# Editing a minibinder against an alpha/beta fold hydrolase

The binder covers a strand of the target, an alpha/beta fold hydrolase, along with a neighbouring helix and loops. All structures and binding outcomes here are computer predictions, not measurements.

Target sequence: MIEVVYFAHGMESGPWGSKIRLLADIATNRGLTVESPDYSHTRDGREREAQLCRLLEEDSRARLLVGSSMGGWVSCRAANQHPPVGLFLMAPAFEMPEHPSAMIPDGVPTWIIHGWDDDVVPPKQSLDRSVGHRLLLVPDGHRLGATFGELGGFFANCLDTLGAIESSPH

Starting binder, 73 residues: MEDLDDDTELTDKELLKFFLKRAKKRERNGKDKELIEFFLKLLKYFMKNNIGITAAQLRSGTFEIDDGDDLFR

Predicted structure:
């Protein structure tokens, strides 16, 4: 059962952009704690990965990692070191210049949403990694700004599938 | 297309025609070849898994791919 959601924002955004606010609202309405560290002090994915790993080392709560774009890379890298209950990835940049490719760790249930018209991170990166996972392709670009309904619904399904909150007491 | 019932499944020919039309609309930045290749890969996925695409799904442009089937490897 998930207790906390960790958000990793992208390279050009901050910890409380519109996508993260949408998903944080969904999570908190289900009684989950949300953490959205500010990674804006660096554009280096490896430094962001190290920051997230340090936070996870000091946190014993069962967690879902949620990453957008570069934050998807960061979340996958951290997930390989500190396996979470699940991964939720938004237009994830599995391959970035001067960074090793990120891999989805074995045995971690993973949801990926990607705009099939994304001209920053090709959706092929997500399609190629969809075997054994869930992928939602939406009619949108990199920012996913036109499909917030689909994004919210897919995230709610992720939380419900992972059993984050029991909504029906005996 | 607008006259079709939401639950009507489209033929492979209708899907291909739609994908080609969408790719052509995007060719202004030189990425039509990559998008066509992506849509062809997606169509092959739907055919392999016997997934019918409804008129509603095509109008929305939203496609869920839930491939957990490792047994076919």
């Amino acid at each position: 059962m998930i207790e906390v959601v960790y958000f990793a924002h992208g390279m050009e955004s901050g910890p409380w952009g519109s996508k993260i606010r949408l998903l944080a609202d969904i999570a908190t309405n289900r009684g989950l704690t949300v953490e959205s560290p500010d990674y804006s002090h660096t554009r280096d994915g490896r430094e962001r990965e190290a920051q997230l790993c340090r936070l996870l080392e000091e946190d014993s709560r069962a967690r879902l990692l949620v990453g957008s774009s570069m934050g998807g890379w960061v979340s996958c890298r951290a997930a390989n070191q500190h396996p979470p209950v699940g991964l939720f990835l938004m237009a994830p940049a599995f391959e970035m210049p001067e960074h090793p490719s990120a891999m989805i760790p074995d045995g971690v249930p993973t949801w990926i949403i990607h705009g099939w018209d994304d001209d920053v991170v090709p959706p092929k990166q997500s399609l190629d990694r969809s075997v054994g996972h869930r992928l939602l392709l939406v009619p949108d670009g990199h920012r996913l700004g036109a499909t917030f309904g689909e994004l919210g619904g897919f995230f709610a399904n992720c939380l419900d599938t992972l059993g984050a909150i029991e909504s029906s007491p005996h | 297309m607008e006259d079709l019932d939401d639950d009507t499944e489209l033929t492979d020919k209708e899907l291909l025609k739609f994908f080609l039309k969408r790719a052509k609309k995007r060719e202004r930045n030189g990425k039509d070849k990559e998008l066509i290749e992506f849509f062809l890969k997606l169509l092959k996925y739907f055919m392999k898994n016997n997934i019918g695409i409804t008129a509603a799904q095509l109008r929305s442009g939203t496609f869920e791919i839930d491939d957990g089937d490792d047994l076919f490897r």

Below, residues numbered above 100 are the target's and the rest are the binder's. At the start, the binder's first two helices face W116, D117 and L127, while its short strand, F63 to I65, pairs with L135 and L137.

1. With K31R and F38Y, predicted binding is far worse than that of the starting design. Loop residue K31 originally hydrogen-bonds to the D119 backbone, and F38, on helix 2, nestles among W116, P123, K124, L127 and L137. The mutant cannot be placed reliably on the target. A hydroxyl may suit that largely greasy pocket poorly, though K31R could also be responsible.

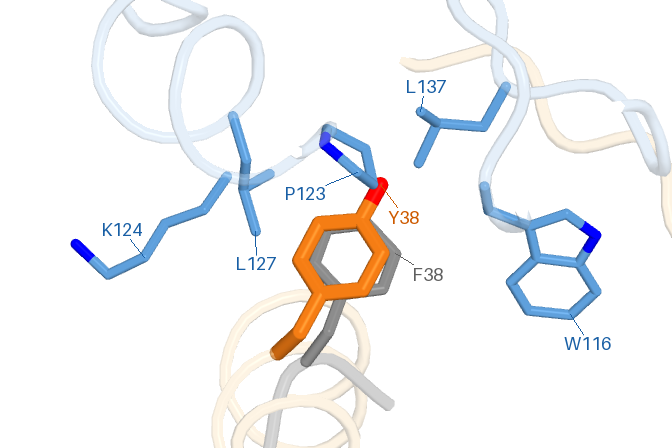
F38Y near W116, P123, K124, L127 and L137, with the old side chain gray, the new one orange and target residues blue. Throughout, dashed lines are the polar contacts of just the one model drawn; some don't hold up in repeat predictions, and the text doesn't count them.

2. Carrying E64L and D67P, the binder is predicted to bind more strongly, and both edits stay. Strand position 64 still rests against L136, now leucine to leucine. In the following loop, D67 only grazed the target, whereas P67 lies against G132, H133 and R134. Nonpolar contact and a stiffer loop may both help.

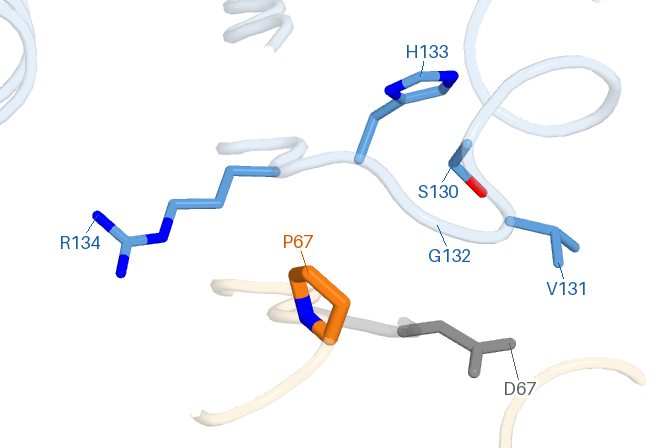
D67P beside target residues G132, H133 and R134.

3. The L35T, F39L and K41E mutant is a stronger predicted binder than the best design so far, and replaces it. On helix 2, T35 keeps the contact with W116 and adds a hydrogen bond to D117, while L39 also stays against W116. E41 gives up a salt bridge to D128 but removes a positive charge near K124. Which edit matters most is unresolved.

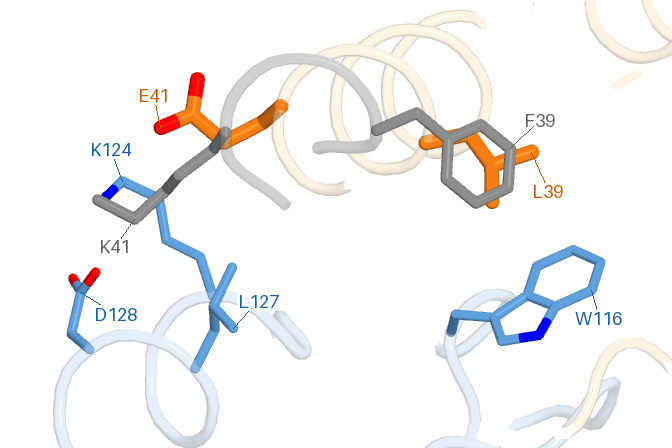
K41E and F39L with W116, K124, L127 and D128.

4. Per the model, binding after T62W, P67S and D70T moves sharply downward. Just before the strand, the bulky W62 meets V138 in place of L136. S67 loses most of the proline's contact, and T70 loses a marginal one with G132. T35 also drops its hydrogen bond, suggesting a disturbance beyond the edited loops.

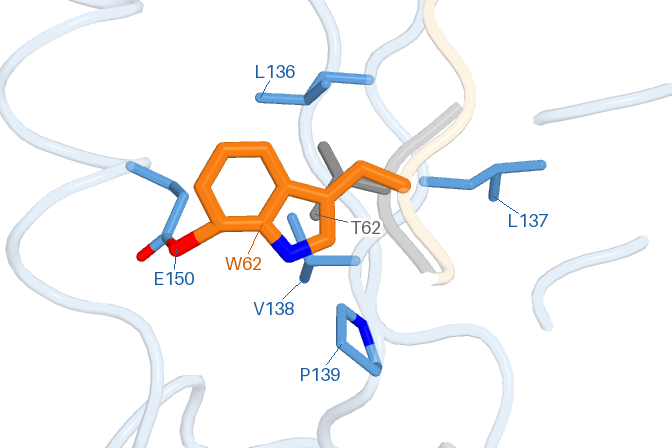
T62W near L136, V138 and P139.

5. T35S with L42F probably lowers predicted affinity. S35 holds neither W116 nor D117, perhaps for want of threonine's methyl group. On helix 2, F42 touches L127 and L137 as leucine did, but F63 loses its packing with L137, possibly crowded by the larger ring.

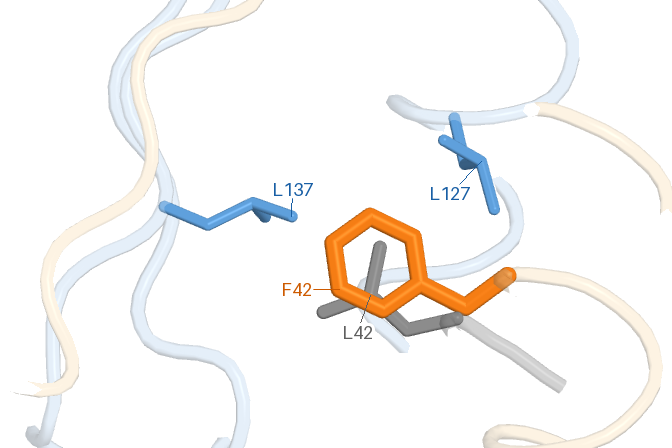
L42F beside L127 and L137.

6. Relative to the best design so far, R26A, P67E and L71A weaken the modelled association. A26, on helix 1, loses arginine's contact with W116 and salt bridge to D117. E67 trades proline's packing for a backbone hydrogen bond to H133. In the tail, A71 no longer reaches P109, W111, H133 or R134. Any of these losses could contribute.

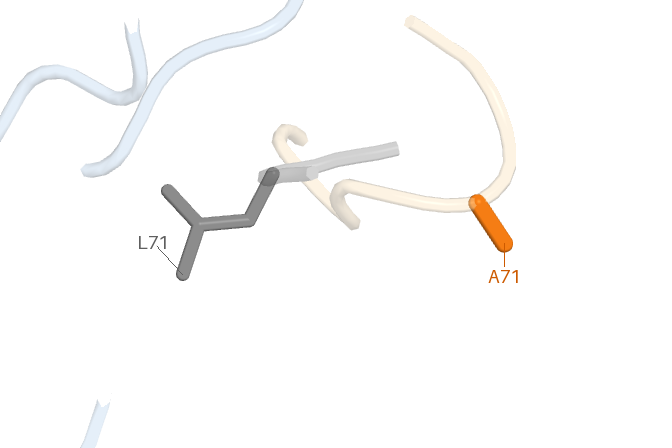
L71A, with the earlier binder superimposed on the new pose and no target residue near enough to draw.

7. Predicted binding after E34G and L71P is on par with that of the best design so far, which is retained. Position 34, on helix 2, has no lasting target contact either way. P71 sheds the leucine's contacts and T35 loses its hydrogen bond, so neither feature appears essential.

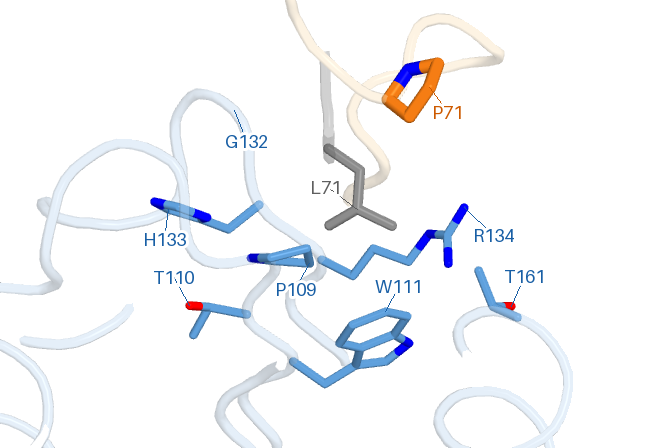
L71P near P109, W111, H133 and R134.

8. Carrying T35I, L64E and L71I, the binder is expected to be much weaker. I35 touches D117 but has no hydroxyl to offer it, and leaves W116. E64 keeps L136 but loses R134, which I71 only brushes. Since mutant 7 tolerates similar losses at 35 and 71, the charge returning beside L136 is a plausible cause, though it is not isolated.

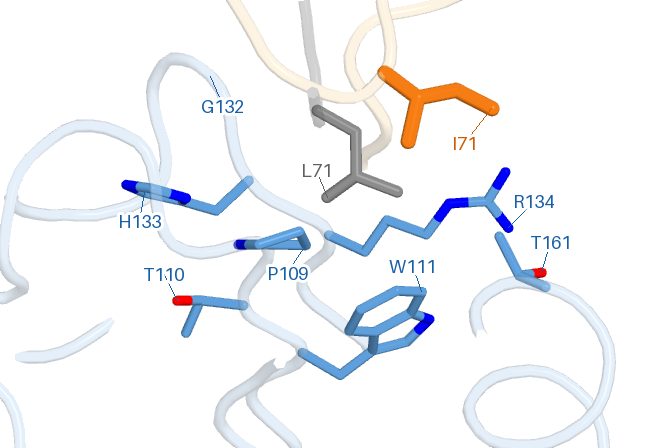
L71I with P109, W111, H133 and R134.

9. The R26T, G61N and F72I mutant is a far weaker predicted binder than the best design so far. T26 loses W116 and D117, as does the unedited T35. Loop residue N61 keeps glycine's backbone hydrogen bond to W116 and adds contact with W116 and P139. I72 gives up the tail phenylalanine's hold on P109, T161 and I165. The losses seem to outweigh the gain.

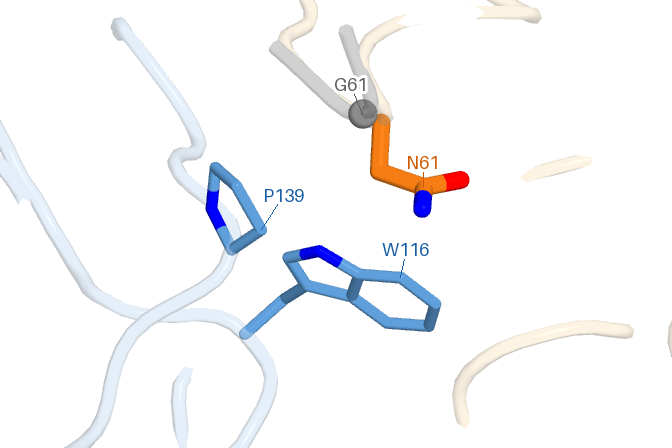
G61N beside W116 and P139.

10. Per the model, binding after R26L and T62V moves neither up nor down, and the edits are set aside. L26 loses the W116 contact and the D117 salt bridge. V62, similar in shape to threonine, keeps L136 and adds E150. Either the arginine is dispensable or the valine compensates.

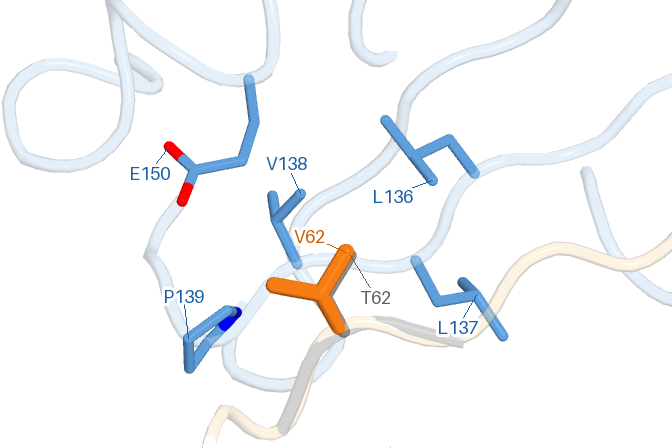
T62V near L136 and E150.

11. F63L with F72Q probably lowers computed affinity by a wide margin. L63 keeps W116 and the backbone hydrogen bond to L137 but no longer packs against that leucine. Q72 loses the phenylalanine's contacts, and F38 and T35 slip off W116. Either aromatic ring may matter; both mutants lacking F72 fare very poorly, though each has other edits.

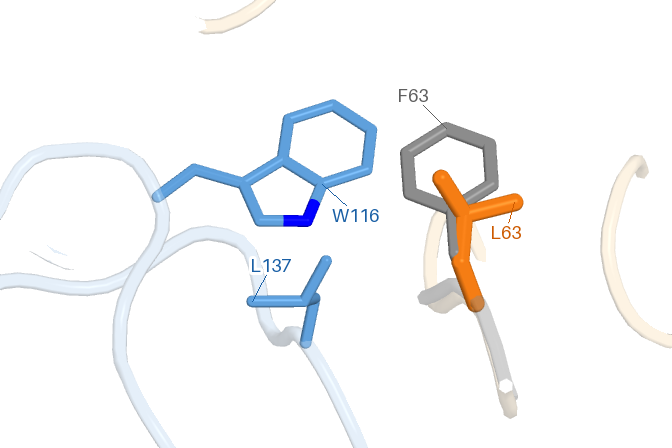
F63L with W116 and L137.

12. Relative to the best design so far, E27K and G61N weaken the predicted association. Position 27, on helix 1, makes no lasting target contact before or after. N61 again reaches W116 and P139, and E41 gains a salt bridge to K124 but nears the like-charged D128. T35 loses W116 and its hydrogen bond. These mixed changes give no clear cause.

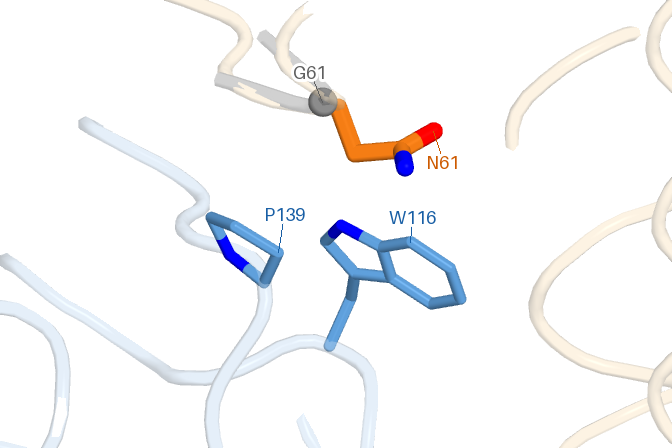
G61N next to W116 and P139.

13. Predicted binding after F18E and G61N is better than that of the best design so far, and both are carried forward. Position 18, on helix 1, has no lasting target contact in either form. N61 makes the same additions as in mutant 12, and T35 suffers the same losses. The contacts do not explain the opposite outcomes; the effect of G61N may depend on its companion edits.

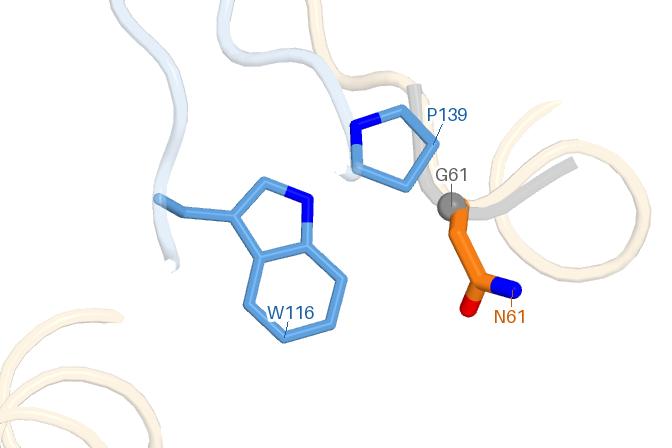
G61N with target residues W116 and P139.

14. Carrying R22L, R26T and I53V, the binder is probably stronger in the model, and becomes the best design so far. On helix 1, L22 settles against W116, which R22 had ceased to contact. T26 loses the D117 salt bridge, but K31 forms one, and T35 returns to W116. Loop position 53 stays off the target. Leucine against the indole ring and the replacement salt bridge may explain why R26T is tolerated here.

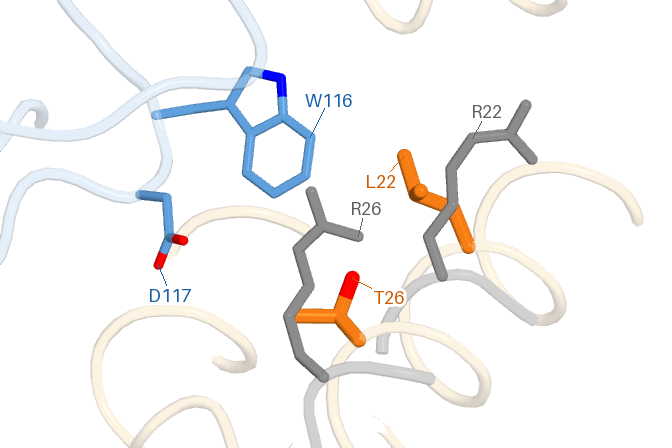
R26T and R22L near W116 and D117.

15. The D32T, E41A and F63Y mutant is a weaker predicted binder than the best design so far. Loop position 32 loses a faint contact with D119, and position 41 one with K124. Y63 keeps W116 and the backbone bond, and even adds packing with L137. The contacts offer little explanation, although a hydroxyl in this nonpolar spot could be costly.

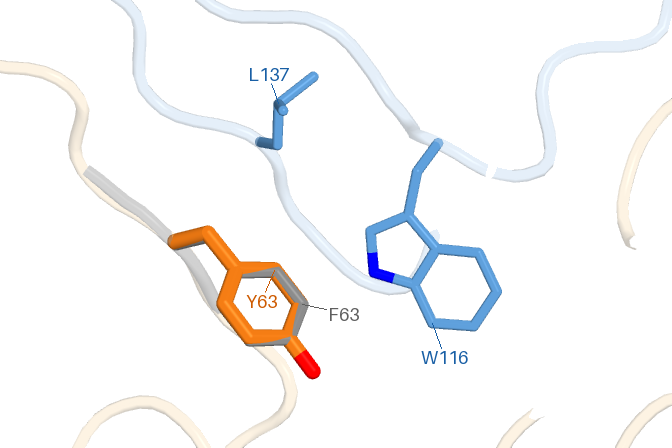
F63Y beside W116 and L137.

16. Per the model, binding after T35K, S60L and I65Y moves steeply downward. Beforehand, T35 touches W116 and hydrogen-bonds to D117, S60 on helix 3 skims P139, and I65 pairs with and rests against L135. The mutant has no dependable bound position. Each side chain grows, so crowding is plausible, but no single edit can be blamed.

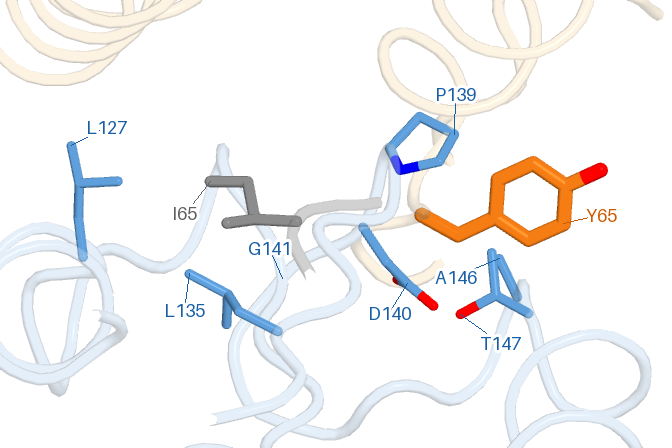
I65Y, with the mutant superimposed on the earlier design's pose, near L127 and L135.

The best design overall is mutant 14, predicted to bind far better than the start, with a confidently modelled interface. It carries F18E, R22L, R26T, L35T, F39L, K41E, I53V, G61N, E64L and D67P.

Final binder: MEDLDDDTELTDKELLKEFLKLAKKTERNGKDKETIEFLLELLKYFMKNNIGVTAAQLRSNTFLIDPGDDLFR

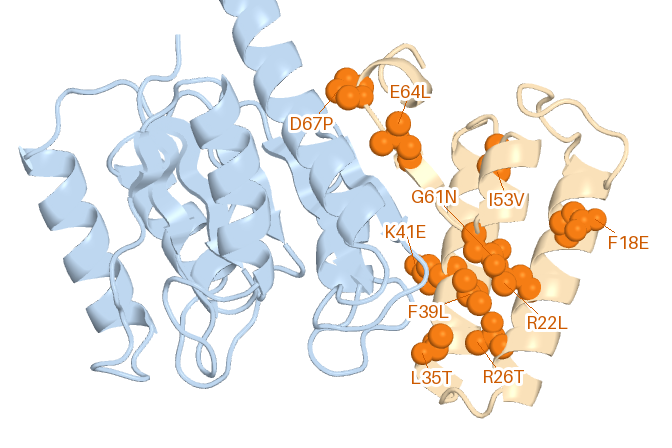
The final complex, with the target pale blue, the binder pale orange and side chains that differ from the start as orange spheres.

The predictions favor a binder that surrounds W116 and pairs with the target's strand. L22, T35, F38, L39, N61 and F63 gather around the tryptophan, while F38, L42 and Y45 cover L127. Backbone hydrogen bonds from F63 and I65 fix the strand against L137 and L135. The favored side chains are leucine at 64 for L136, a compact residue at 62, and proline at 67 for G132 to R134. D117 takes polar partners, here T35 and K31, so arginine at 26 is not required.

Because edits come in groups, the cautions are tentative. The predictions lean against tyrosine at 38 or 63, greater bulk at 42, 62 or 65, charge at 64, and replacing T35, F63 or F72, although F72 is not among the final design's contacts.